Scientist: Which surface of Neisseria RodA, the rod shape-determining protein, does this nanobody cover?

The target: MKITENHIDEATSFFSSSQGILHIGEQTYSEPICWQDGKVSIIPQTTIEELNEQIFISAIETAENRPEVIIIGTGAKQKFLHPKIAAALSAYGIGFECMNTASACRTLVLLQGEGRNTWAWLWP

The starting binder: QVQLVESGGGLVQAGGSLRLSCTASGRTSSLLTMAWFRQAPGKEREFLATVYWDDGTTYYMDSVKGRFTISRDKGKNTVYLQMDSLKPEDTAVYYCTARFRDDPSKKYWGQGTQVTVSS

The two are predicted to dock like this:
């Protein structure tokens, strides 16, 4: 069985965040990223305050599949986003969760382990 | 069962305007959104704008914001795309789409209408 939890912690997780650096698989990122359909892309917007429901509606309308939930990692501290975003996604039956990026990474590891289709926007 | 019929396409000079219409039939009591896409020759389909059916809230891609206006007439189950200040780059087949509340993951497509903008 596994040894202590610290031995298998953030350093071995598929998603982790530390000191403004995102670790996703074997790659690292210091810029905001989008995780969608097993791929990472660099987000054109550089600040969380530039998010609105338009970005998510566009992604949903463009994609062949849709997620069960979208996770937002807001950086070192949790930030609050306009409630219209969650409302717009709820009409599609898609969950929307915001949290600090370290928490978002832990949540993504859990959801990935459950086989859930999850998209994420993460600020280091 | 669901049908979407576009109209209003055609040939127009650069700087001109066109108004596209799309009428939905079948399952219209559960309309969630209607939207417009386009596909230019040799390019992938591009989302342009959507309107939420109940409250009329609209969303636009930056490429058309300020030039194109989506609107709807709930009584006629019709969505419109008013296209102003047309450019040759707007030449494409324009498609209407709809999503319904009982299965919002499924997108229904019209046959498309050709818009050609001449310089």
């Amino acid at each position: 069985m596994k040894i202590t939890e610290n031995h298998i912690d953030e350093a071995t997780s598929f998603f982790s965040s530390s000191q403004g650096i995102l670790h996703i698989g074997e790659q690292t990122y210091s810029e905001p990223i989008c995780w969608q359909d097993g791929k990472v892309s660099i987000i054109p917007q550089t600040t969380i305050e530039e998010l609105n429901e338009q970005i998510f509606i566009s992604a949903i309308e463009t994609a062949e599949n849709r997620p069960e939930v979208i996770i937002i990692g807001t950086g070192a501290k949790q930030k609050f986003l306009h409630p219209k975003i969650a409302a717009a996604l709820s009409a599609y039956g898609i969950g929307f969760e915001c949290m600090n990026t370290a928490s978002a990474c832990r949540t993504l590891v859990l959801l990935q382990g459950e086989g859930r289709n999850t998209w994420a926007w993460l600020w280091p | 069962q669901v049908q979407l019929v576009e109209s209003g396409g055609g040939l127009v000079q650069a700087g001109g305007s066109l108004r596209l219409s799309c009428t939905a039939s079948g399952r219209t009591s559960s309309l969630l959104t209607m939207a417009w896409f386009r596909q230019a020759p040799g390019k992938e389909r591009e989302f342009l704008a959507t309107v939420y059916w109940d409250d009329g809230t609209t969303y636009y891609m930056d490429s058309v914001k300020g030039r194109f206006t989506i609107s709807r007439d709930k009584g006629k189950n019709t969505v419109y795309l008013q296209m102003d200040s047309l450019k040759p780059e707007d030449t494409a087949v324009y498609y209407c789409t709809a999503r319904f509340r009982d299965d919002p993951s499924k997108k229904y497509w019209g046959q498309g209408t050709q818009v050609t903008v001449s310089s």

Colleague: A mostly helical patch, including target E53, Q54, I57 and E61 on one stretch and A88, A91 and Y92 on another. Numbering is sequential along each chain, not an antibody scheme. All structures and binding effects here are computed, not measured.

Scientist: Binder L32, in CDR1, rests against target A91. Which way does binding move with L32S?

Colleague: Upward, in the prediction, so this becomes the working design. Serine only grazes target A91, while binder Y52 reaches target I57 and binder Y59 hydrogen-bonds to target E53. A smaller residue may let CDR2 settle closer.

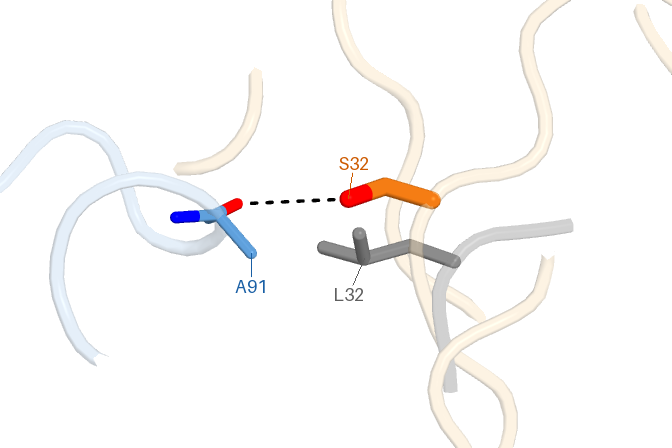
L32S beside target A91, with the old side chain gray, the new one orange and the target blue. Dashes in these pictures mark polar contacts in a single prediction; the description keeps to bonds found in a majority of the models.

Scientist: Binder Y52, in CDR2, touches target I57, A88 and A91 and hydrogen-bonds to the A88 backbone. Does Y52Q bind less well?

Colleague: No, about as well by prediction, and the working design stands. Glutamine makes only glancing contacts, but binder T33 gains target Y92, perhaps compensating.

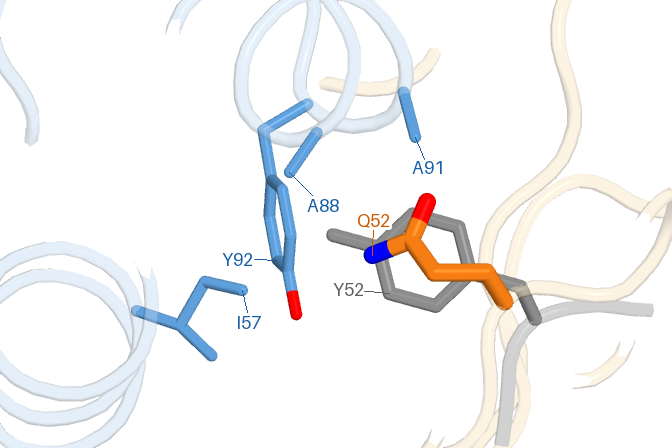
Y52Q with target I57, A88, A91 and Y92.

Scientist: Should S29F/Y52I go into affinity maturation? It replaces that same tyrosine and binder S29, in CDR1, which has no steady contact.

Colleague: Yes, predicted binding improves, and both are kept. Binder F29 makes no lasting contact, while I52 meets target A91. Binder T33 now lies against target A91 and Y92, and binder T50 hydrogen-bonds to that tyrosine. The fit may be snugger, though neither replacement is isolated.

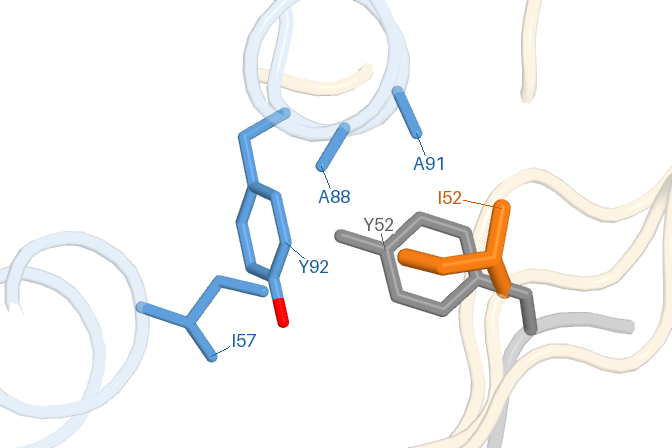
Y52I with target I57, A88, A91 and Y92.

Scientist: Binder Y59, in CDR2, covers target E53, Q54 and I57, hydrogen-bonding to E53. Does Y59W help, hurt or do nothing?

Colleague: It hurts predicted binding badly and is dropped. Tryptophan covers the same residues without the hydrogen bond, and its larger ring probably fits poorly.

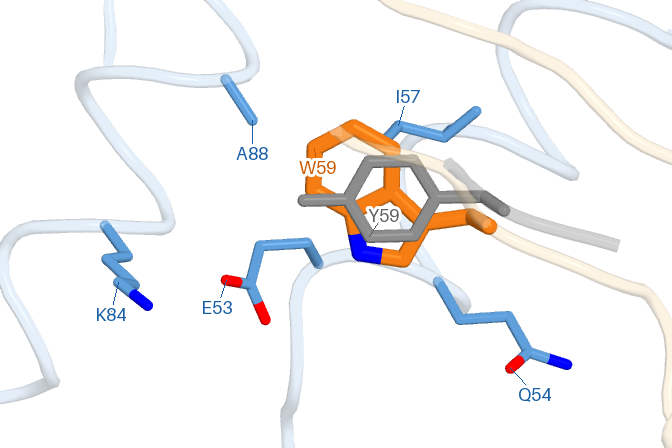
Y59W with target E53, Q54 and I57.

Scientist: Binder A35, in CDR1, grazes target E61, and binder D55, in CDR2, has no stable partner. Can you tell me how binding shifts with A35H/D55N?

Colleague: Sharply downward, as modelled, so neither stays. Histidine hydrogen-bonds to target E61, but binder T33 loses target A91. Added bulk may disturb the fit, though D55N could contribute.

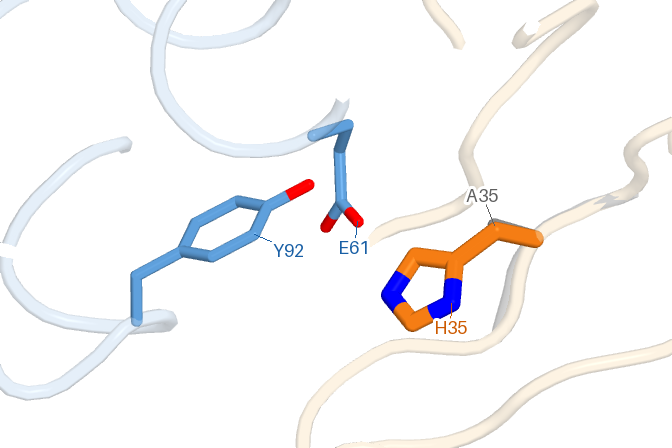
A35H with target E61 and Y92.

Scientist: Binder P104, in CDR3, sits against target Y92 and G93. Where does binding go with P104V?

Colleague: The prediction stays about flat, and proline remains. Valine keeps only target Y92, and binder T33 loses target A91. New contacts from binder F47 and M61 to target S58 may offset that.

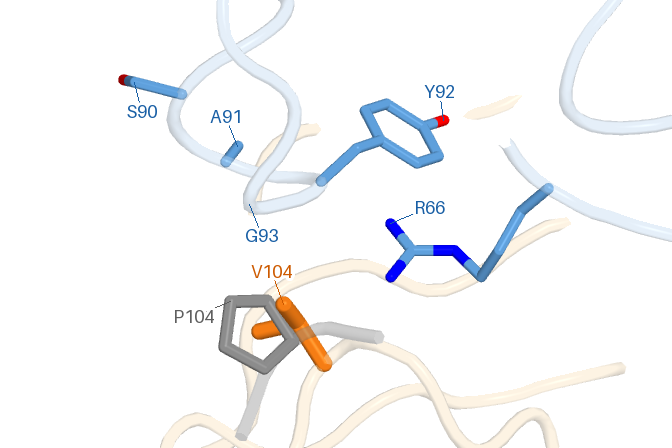
P104V with target Y92 and G93.

Scientist: Does Y59D, replacing the binder's ring over target E53, Q54 and I57, bind less well than the working design?

Colleague: Yes, it is predicted to, so tyrosine stays. Aspartate trades target E53 for hydrogen bonds to target S58, and the backbone of binder Y60 loses its bond to target Q54. A charge probably sits poorly against nonpolar target I57.

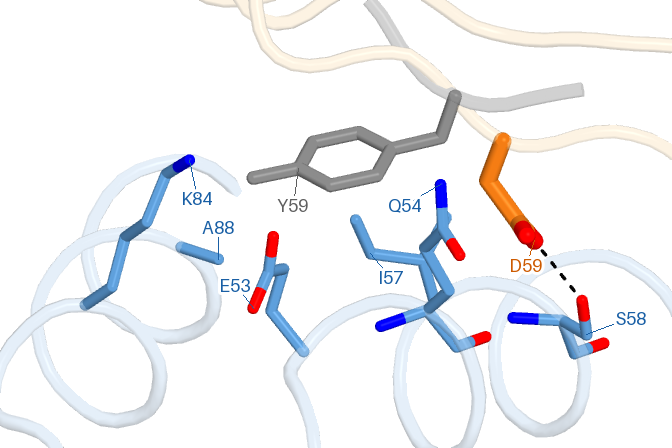
Y59D with target E53, Q54, I57 and S58.

Scientist: Binder T33, in CDR1, contacts target A91 and Y92, while binder T57, in CDR2, brushes target K84. Should T33F/T57Q go forward?

Colleague: No, it seems to undermine computed binding severely. No reliable binding arrangement emerges, so there are no contacts to interpret. Phenylalanine might crowd the interface, but this trial cannot separate the replacements.

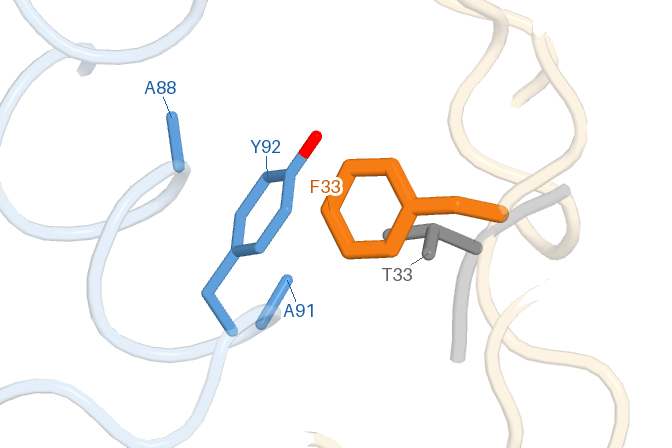
T33F with target A88, A91 and Y92.

Scientist: How would you rate Y59K, again replacing the binder tyrosine that bonds to target E53?

Colleague: It hurts greatly in the prediction and is discarded. Lysine touches target Q54, I57 and S58 without pairing with E53. Binder Y60 loses its bond to target Q54, and binder R99 its salt bridge to target E61. Neither charge seems to suit this position.

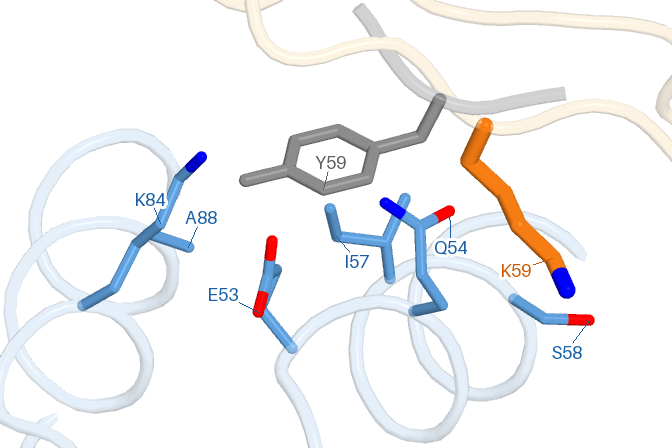
Y59K with target E53, Q54, I57 and S58.

Scientist: Binder R99, in CDR3, pairs with target E61 and touches Y92, but lies near the target's like-charged R66. Binder T33 meets target A91 and Y92. How does binding shift, if at all, with T33S/R99S?

Colleague: Far downward, as computed, so both originals stay. Binder S99 hydrogen-bonds to target R66, and binder S33 hardly reaches the surface. Losing the salt bridge and the packing around target Y92 probably outweighs any relief from repulsion.

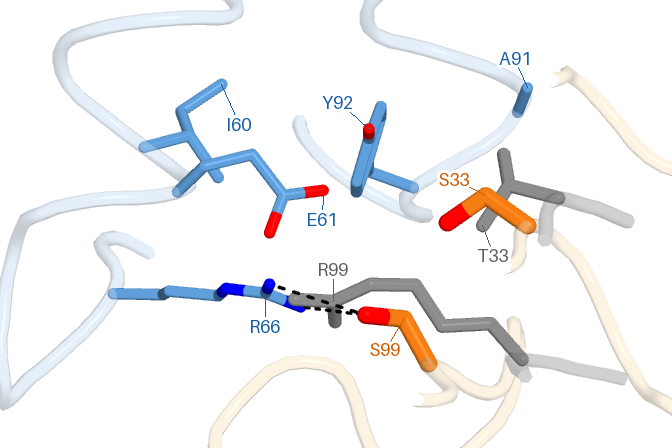
T33S/R99S with target E61, R66, A91 and Y92.

Scientist: Binder T57 skims target K84, and binder P104 lies on target Y92 and G93. Which direction does T57Y/P104D take binding?

Colleague: Steeply downward in the prediction, and the pair is dropped. The binder cannot be placed with confidence. An acid against the target's aromatic ring, or bulk in CDR2, might be responsible.

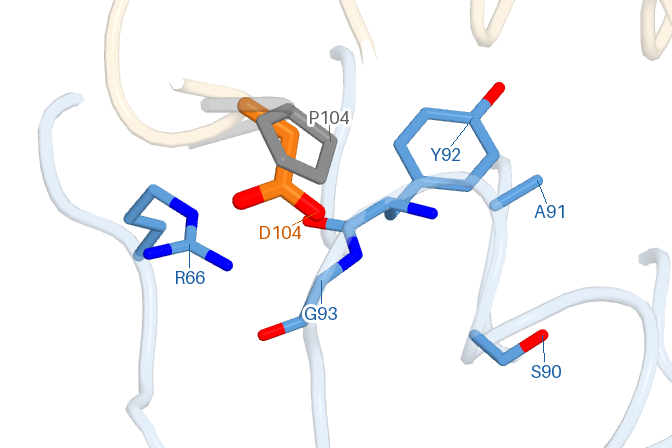
P104D, laid onto the earlier design's pose, with target R66, Y92 and G93.

Scientist: Does Y59V bind less well than the working design, whose tyrosine spans target E53, Q54 and I57?

Colleague: No, it is predicted to bind better and becomes the working design. Valine keeps target Q54 and I57, while binder T57 settles against target E53 and K84. Binder M61 gains target T62, though binder F37 leaves target E61. A compact nonpolar residue apparently lets its neighbours approach, making tyrosine's hydrogen bond dispensable.

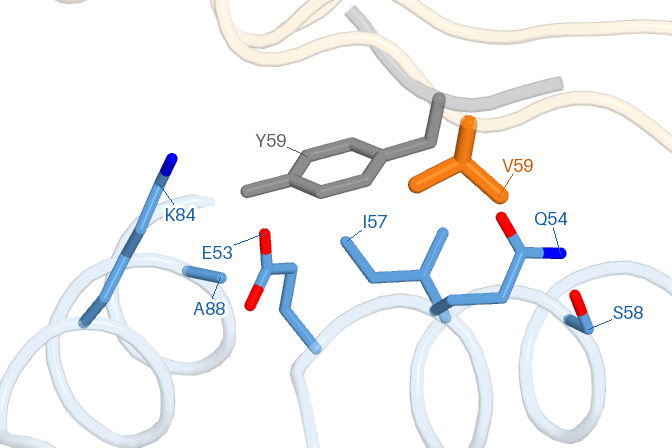
Y59V with target E53, Q54, I57 and K84.

Scientist: Binder I52 touches target A91, and binder P104 touches target Y92 and G93. Does I52E/P104L belong in affinity maturation?

Colleague: No, expected binding falls a long way. Glutamate scarcely reaches target A91, which binder T33 also loses, and leucine holds only target Y92. Since glutamine and valine are tolerated at these respective positions in earlier trials, I suspect the charge, but it is not isolated.

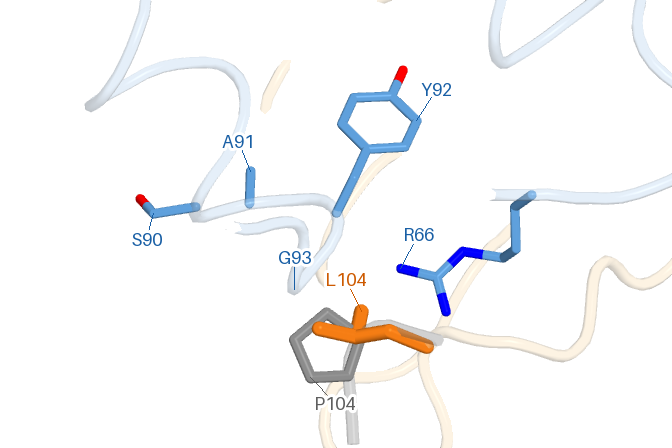
P104L with target A91, Y92 and G93.

Scientist: Binder T50, in CDR2, hydrogen-bonds to target Y92, and binder V59 rests on target Q54 and I57. Is T50D/V59A helpful, harmful or neutral?

Colleague: Very harmful to modelled binding, so it is set aside. The binder shifts position. Aspartate keeps the hydrogen bond but sits by the negative target E61, and alanine retains only target I57. Repulsion and thinner packing may both matter.

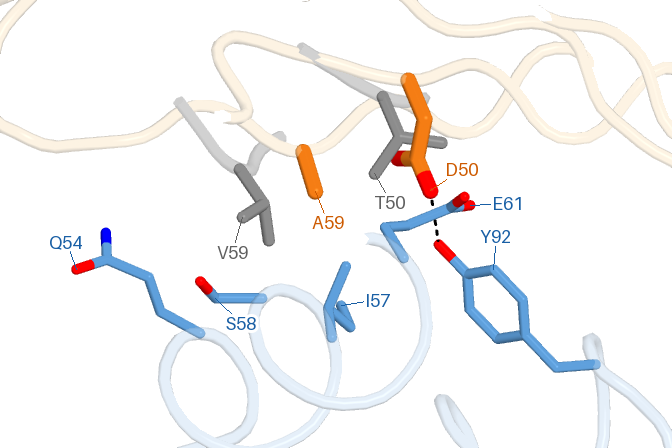
T50D/V59A with target Q54, I57, E61 and Y92.

Scientist: Could you say how binding shifts with T50Y alone, replacing that binder threonine bonded to target Y92?

Colleague: It is predicted to fall sharply, so threonine stays. No dependable complex appears. There is probably too little room for a ring.

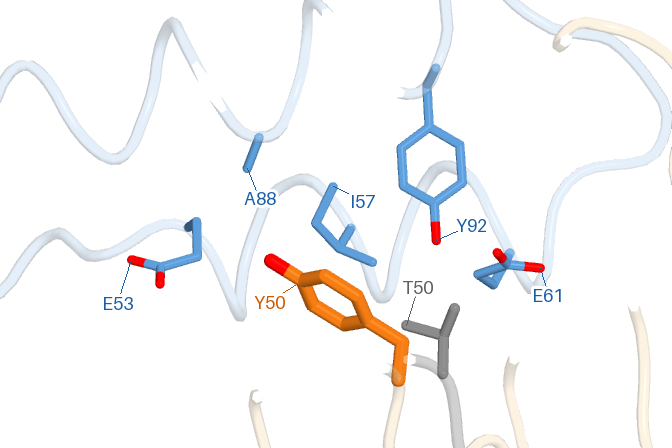
T50Y with target I57, E61 and Y92.

Scientist: Binder V59 contacts target Q54 and I57, and binder P104 contacts target Y92 and G93. Which way does binding move with V59T/P104G?

Colleague: Downward, by prediction, and neither is kept. Threonine adds a hydrogen bond to target Q54, but glycine only brushes target R66 and Y92, and binder T33 loses target A91. Added polarity or a looser CDR3 could explain it.

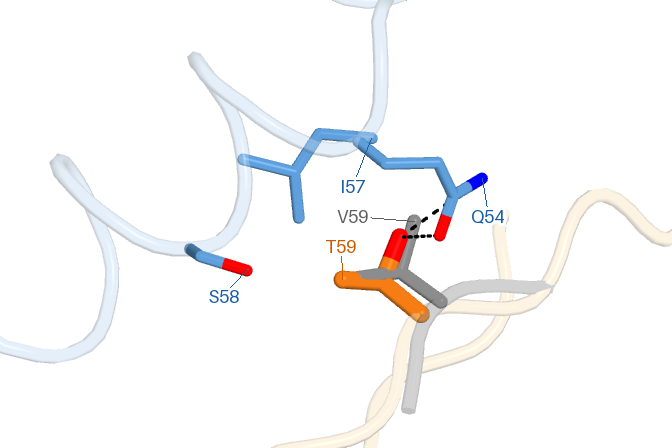
V59T with target Q54, I57 and S58.

Scientist: Which design is best overall?

Colleague: The one carrying S29F/L32S/Y52I/Y59V, predicted to bind far better than the start, with a confidently modelled interface.

Its sequence: QVQLVESGGGLVQAGGSLRLSCTASGRTFSLSTMAWFRQAPGKEREFLATVIWDDGTTVYMDSVKGRFTISRDKGKNTVYLQMDSLKPEDTAVYYCTARFRDDPSKKYWGQGTQVTVSS

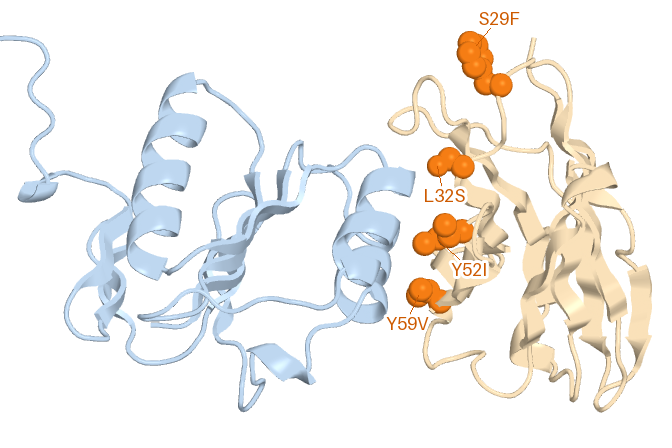
The final complex, with the target pale blue, the binder pale orange and the changed side chains as orange spheres.

Scientist: What does this target want from a binder?

Colleague: The predictions favor compact side chains around target A91 and Y92. Binder S32 hydrogen-bonds to the alanine's backbone and T50 to the tyrosine, while binder T33, I52 and P104 supply packing, with valine tolerated at 104. They favor positive binder R99 and K107 opposite target E61. Over target Q54 and I57 they prefer nonpolar binder V59, with the neighbouring Y60 backbone bonded to that glutamine.

They disfavor charge or tryptophan at binder position 59, and tyrosine at 50. Less certainly, because the evidence comes from paired replacements, they argue against bulk at binder 33 or 35, acids at 50, 52 or 104, and giving up R99.